# Fitting a minibinder to a DNA repair methyltransferase

A methionine sits near the end of a target helix, its greasy side chain flanked in sequence by lysine and arginine. That helix and the nearby loops form the site considered here, on a methylated-DNA--[protein]-cysteine S-methyltransferase from Methanomicrobia.

Target sequence: MDESETFQEAVLKLVMRIPKGRVTTYGSIATEIKGSVHAARAVGQALARNPRPGVIPCHRVVRSDGDVGGYSRGIAKKIELLRAEGIEIEGRRVKNINEVLFQFSSFSSVETG

Starting minibinder, 63 residues: MSAEEIIEYGKKNPDSEFYQLLEEKAKSISPEEREELKRLLDENMPKELASLYRLLVFGEPPQ

Co-folded model of the target and the binder:
Amino acid sequence: MDESETFQEAVLKLVMRIPKGRVTTYGSIATEIKGSVHAARAVGQALARNPRPGVIPCHRVVRSDGDVGGYSRGIAKKIELLRAEGIEIEGRRVKNINEVLFQFSSFSSVETG
Amino acid sequence: MSAEEIIEYGKKNPDSEFYQLLEEKAKSISPEEREELKRLLDENMPKELASLYRLLVFGEPPQ
Repeated sequence: MDESETFQEAVLKLVMRIPKGRVTTYGSIATEIKGSVHAARAVGQALARNPRPGVIPCHRVVRSDGDVGGYSRGIAKKIELLRAEGIEIEGRRVKNINEVLFQFSSFSSVETG
Repeated sequence: MSAEEIIEYGKKNPDSEFYQLLEEKAKSISPEEREELKRLLDENMPKELASLYRLLVFGEPPQ
């Protein structure tokens, strides 16, 4: 409701862009919004306050090391949703995360040659 | 896609693709057409979802 609503809104908009079968990381979202991975914890807090977890696919946000991270409806549900989308998970880690990693912007590689 | 075609998609598929279609459409239309799109959203989607999409697409706070 306050100033934090703008940050949460930005987080949720980026999450809405993640395609089914892909994931992104808390750090990638933090970098896109704030230019720094140091906001990654705040991204996690915004995702925890997601008003519609069945509509806004916050389950597609994982840690950079592949750990699925937390989920408002529990980690088992998060893994279930990710597996239903074709993402391979072993234990609580995304297997081959680099193969399913989604990059948000056209700034996915060095722009200057 | 027309605004109505996008809304019909969203009635069946209230997903991230629907959000993307709304966002792209909103960028390419006039302010008056944006108001029409908002009206269509309110009339065709459950109230909670309409409020969410209005917030995310148009920056309007929840009602």

All structures and binding effects here come from computation, not experiment. Each step mutates the incumbent, the best design so far, and is judged against it. The starting design has no reliably predicted placement on the target.

## Binder helix 4 and the loop beyond it

The first step is Glu48→Asp in binder helix 4, with no contacts yet to go by. Computed binding goes down. The variant also lacks a dependable pose, so there is no structural explanation, and the starting design stays.

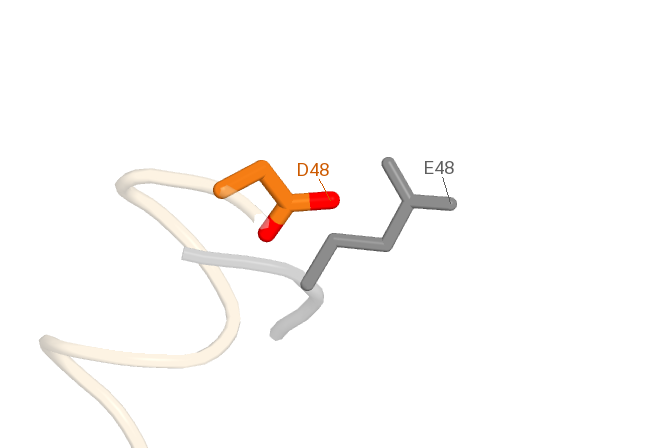
Glu48→Asp, with the old binder overlaid on the new pose; close-ups show old side chains in gray, new ones in orange and target residues in blue, though none is near enough here. Dashes in these pictures mark polar contacts in a single prediction; the discussion ignores those that don't recur across predictions.

Glu60→Asp shortens an acidic side chain in a loop of the same unplaced binder. Predicted binding is improved, and this becomes the incumbent. The binder now has a pose, but Asp60 makes no consistent contact with the target, so contacts do not explain the gain.

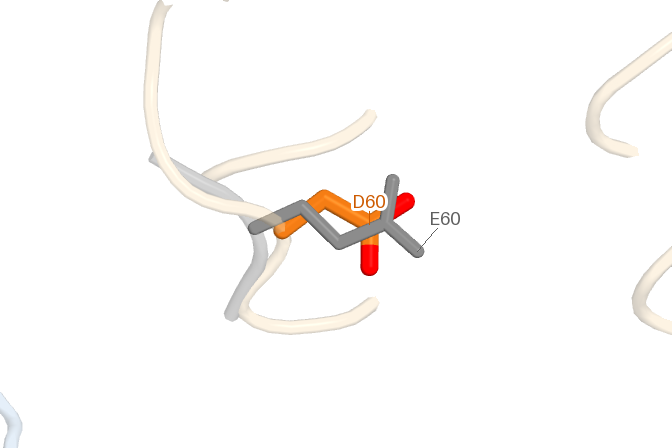
Glu60→Asp, with no target residue close enough to draw.

## Around target Met16 and Val55

In Gln20→Asn/Leu52→Val, the helix 2 glutamine starts out hydrogen-bonded to the backbone of target Met16, while the helix 4 leucine rests against target Arg52 and Ile56. The pair is predicted to strengthen binding and is kept. The pose shifts: Asn20 only grazes target Arg17, and Val52 adds Met16 and Val55 to the leucine's partners. Binder Ser16 leaves target Met16, Pro57 and Arg60 for Arg17, which binder Tyr19 also meets, and binder Leu56 reaches target Leu12. The compact valine may let the helix seat better, though neither mutation is tested alone.

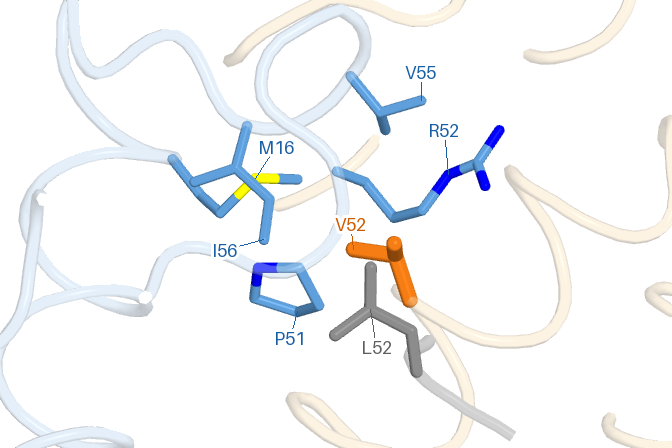
Leu52→Val among target Met16, Pro51, Arg52, Val55 and Ile56.

Val52→Gln alters the residue now lying against target Met16, Arg52, Val55 and Ile56. Computed binding goes down sharply, and the pose becomes uncertain. A longer, polar side chain probably suits this largely hydrophobic hollow poorly. Valine stays.

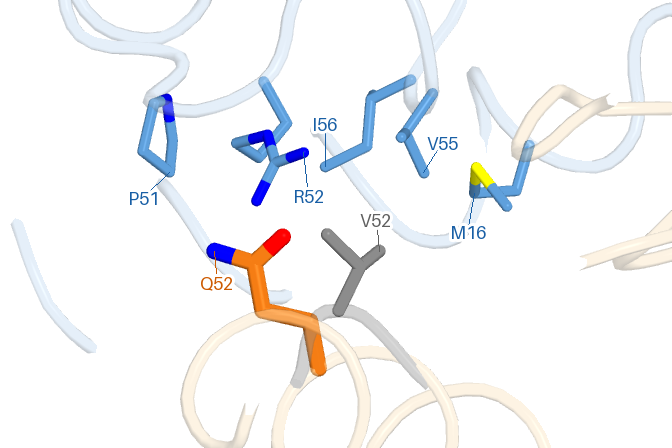
Val52→Gln with target Met16, Pro51, Arg52, Val55 and Ile56.

Binder Ser16, which touches target Arg17, is next with Ser16→Leu. This is predicted to be strongly deleterious and is dropped. No trustworthy pose remains, perhaps because leucine is too bulky for this spot.

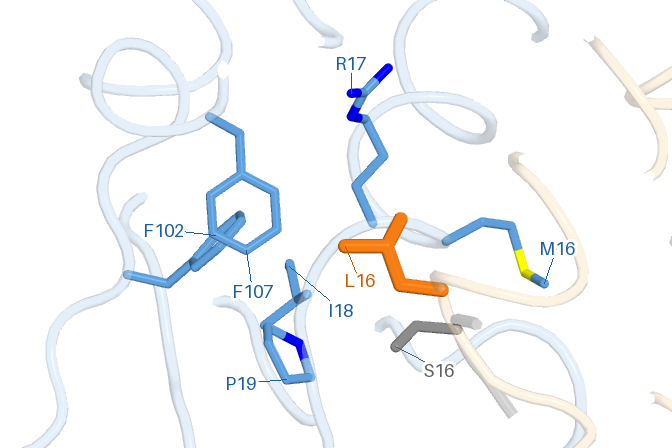
Ser16→Leu near target Met16, Arg17, Ile18 and Pro19.

Leu49→Asp puts a charge where the binder leans on target Val55. Predicted binding is reduced, so leucine remains. Asp49 still touches Val55 and even forms a salt bridge with target Arg52. The likely lesson is that an ion pair need not repay the loss of hydrophobic cover and the cost of stripping water from a carboxylate.

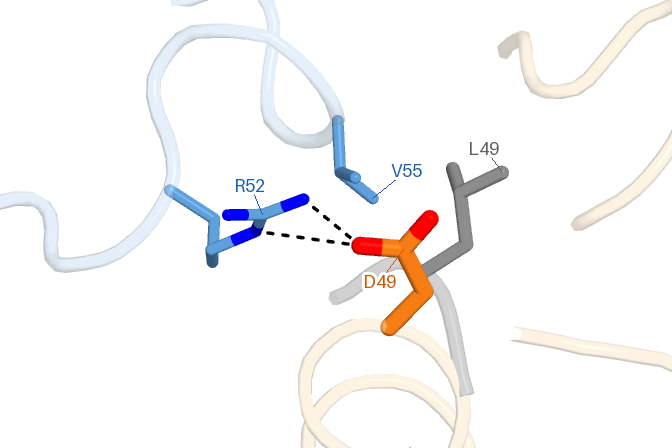
Leu49→Asp beside target Arg52 and Val55.

Tyr19→Gln/Glu23→Asp changes a binder ring lying against target Met16 and Arg17, along with an acid that brushes target Lys13. The step is predicted to weaken binding greatly and is discarded. The binder cannot be placed reliably. Losing the broad aromatic surface is a plausible cause, but the two effects cannot be separated.

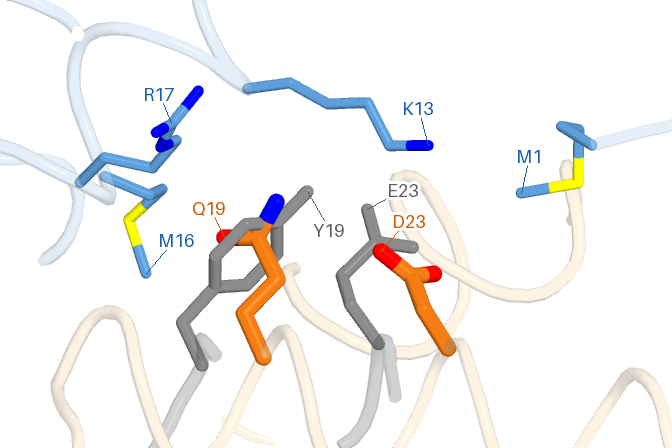
Tyr19→Gln/Glu23→Asp near target Lys13, Met16 and Arg17.

Val52→Ala trims the binder side chain nestled among target Met16, Arg52, Val55 and Ile56. Computed binding goes down, and the incumbent stands. Alanine retains Arg52 and Ile56 but loses Met16 and Val55. A new hydrogen bond from binder Ser51 to target Arg52, and contact between binder Leu56 and target Ile56, apparently cannot offset an underfilled hollow.

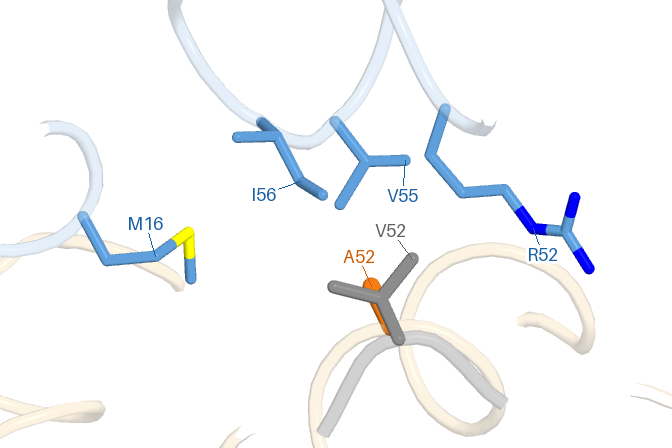
Val52→Ala with target Met16, Arg52, Val55 and Ile56.

## Along the target helix, from Glu9 to Arg17

Leu55→Trp enlarges a helix 4 residue that only just reaches target Glu9. The mutation is predicted to be beneficial and joins the incumbent. Trp55 hydrogen-bonds to Glu9 and spreads against it and target Leu12, Pro51 and Ile56. Tryptophan probably fits because it offers both a wide nonpolar face and a ring NH that can donate to an acid.

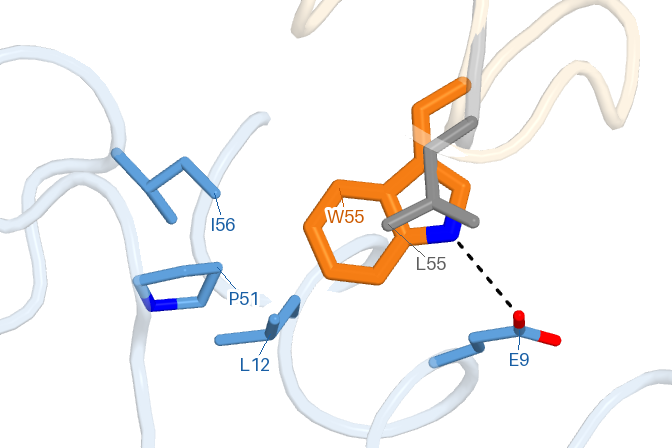
Leu55→Trp with target Glu9, Leu12, Pro51 and Ile56.

Asn20→Trp brings the same ring to a binder position in faint contact with target Arg17. Predicted binding is reduced, and asparagine is retained. Trp20 does lie against Arg17, binder Asp15 gains a salt bridge with target Arg60, and binder Glu48 meets target Arg52 and Val55. These additions leave the decline unexplained: more contacts need not mean a better design.

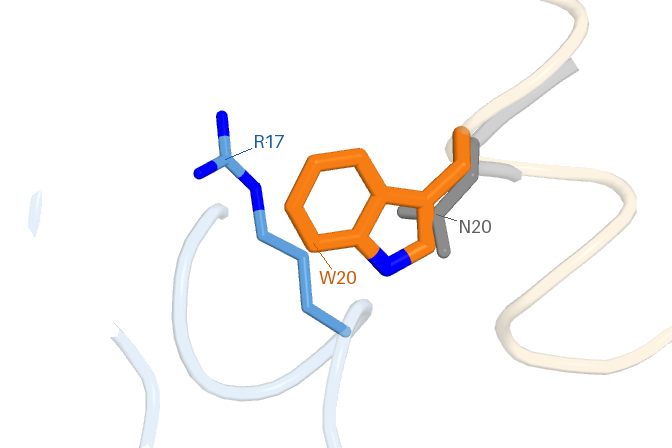
Asn20→Trp beside target Arg17.

Leu56→Lys replaces a binder side chain set against target Leu12, Lys13 and Met16. Computed binding goes down steeply, so leucine stays. The pose is no longer credible, plausibly because a positive charge lands on a hydrophobic patch beside the target's own lysine.

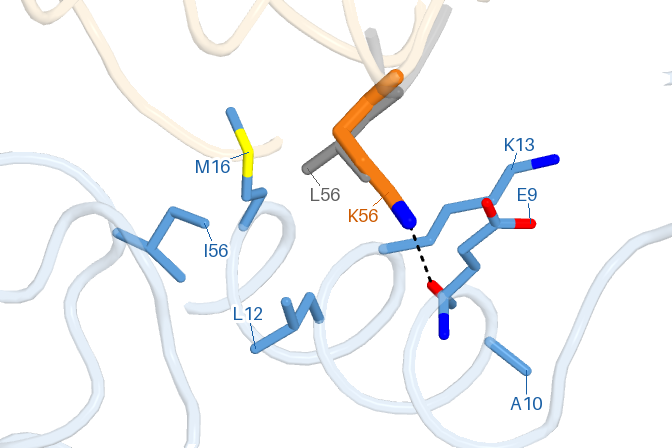
Leu56→Lys near target Glu9, Leu12, Lys13, Met16 and Ile56.

## The edges at target Arg17 and Arg52

Ser16→Asp/Leu49→Met changes binder residues touching target Arg17 and Val55, respectively. Together they are predicted to strengthen binding, and both are carried forward. Asp16 contacts target Arg17, Ile18 and Pro19, Met49 keeps Val55, and binder Glu48 comes against target Arg52. Either the aspartate's wider reach or methionine's flexible, nonpolar chain could be responsible.

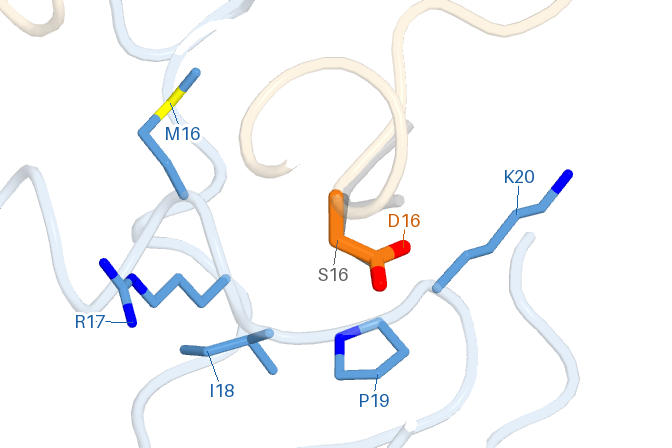
Ser16→Asp along target Met16, Arg17, Ile18, Pro19 and Lys20.

Asp16→Ala removes that new acid from its place beside target Arg17, Ile18 and Pro19. Predicted binding is essentially unchanged, and the incumbent keeps aspartate. Alanine touches only Arg17, so the charge and extra contacts seem to matter little. This hints that Met49 contributed to the previous gain, without proving it.

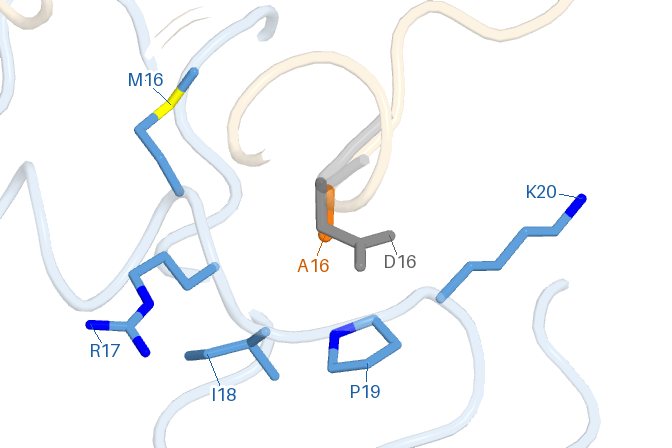
Asp16→Ala beside target Arg17, Ile18 and Pro19.

Glu48→His swaps the binder acid resting against target Arg52. It is predicted to be highly deleterious and is not adopted. The binder has no dependable placement, possibly because a mostly neutral ring cannot complement arginine as glutamate does.

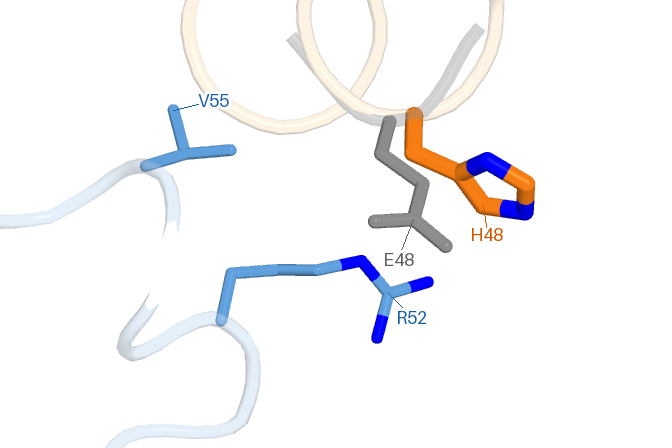
Glu48→His, overlaid on the earlier design's pose, with target Arg52 and Val55.

Glu23→Ser/Glu48→Phe removes two binder acids, one skimming target Lys13 and Arg17, the other against target Arg52. Computed binding goes down markedly, and both glutamates stay. The pose is again uncertain. The histidine result makes position 48 the likelier cause, although serine may contribute.

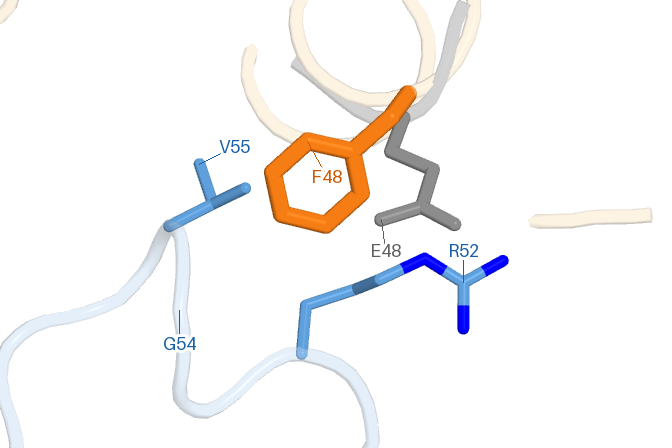
Glu48→Phe, overlaid on the earlier design's pose, with target Arg52, Gly54 and Val55.

Glu23→Val changes only the binder acid that skims target Lys13 and Arg17. Predicted binding is improved, giving a new incumbent. Val23 has no persistent target contact, so the reason is unclear, but an acid near these basic residues appears dispensable.

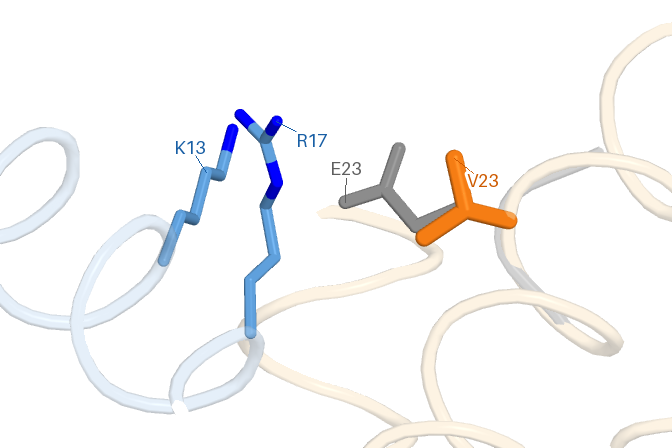
Glu23→Val near target Lys13 and Arg17.

Tyr19→Ile/Glu48→Asp alters the binder ring against target Met16 and Arg17, plus the glutamate now salt-bridged to target Arg52. The combination is predicted to weaken binding severely and is set aside. No reliable pose is found. Isoleucine lacks the flat ring and aspartate has less reach, so either could be at fault.

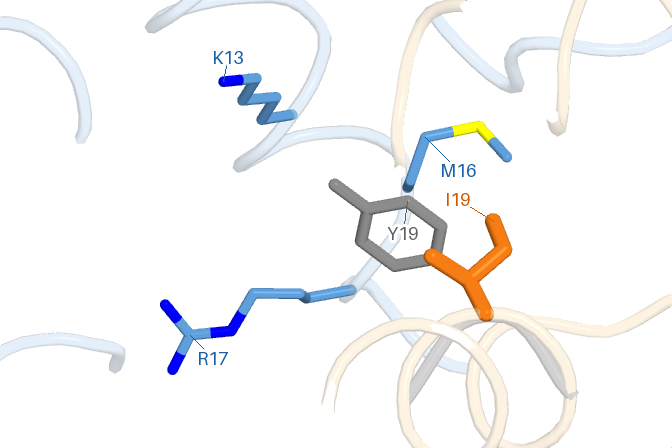
Tyr19→Ile, overlaid on the earlier design's pose, with target Lys13, Met16 and Arg17.

## The interface as a whole

The best design carries Ser16→Asp/Gln20→Asn/Glu23→Val/Leu49→Met/Leu52→Val/Leu55→Trp/Glu60→Asp. Its predicted binding is far better than the start's, and its interface is modelled with confidence.

Final sequence: MSAEEIIEYGKKNPDDEFYNLLVEKAKSISPEEREELKRLLDENMPKEMASVYRWLVFGDPPQ

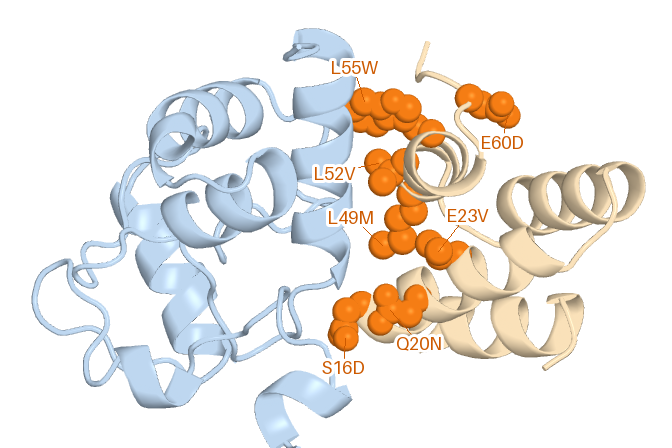
The final complex, with the target pale blue, the binder pale orange and side chains that differ from the start as orange spheres.

The predictions favor a hydrophobic center around target Met16, formed by binder Tyr19, Val52, Tyr53 and Leu56. Position 52 does best with valine, rather than alanine or glutamine, and position 56 with leucine rather than lysine. Tyr19 seems worth keeping, though it is only replaced alongside other mutations, and Tyr53 is untested.

Around that center, the predictions favor tryptophan at binder position 55 for target Glu9 and its nonpolar neighbors, a hydrophobic chain at 49 for target Val55, and glutamate at 48 for target Arg52. Position 16 tolerates small side chains, charged or not, while Val23 and Asp60 help without steady contact. They disfavor bulk at 16 and 20, shortening or neutralizing Glu48, and charge against the hydrophobic patches, even when it buys a salt bridge.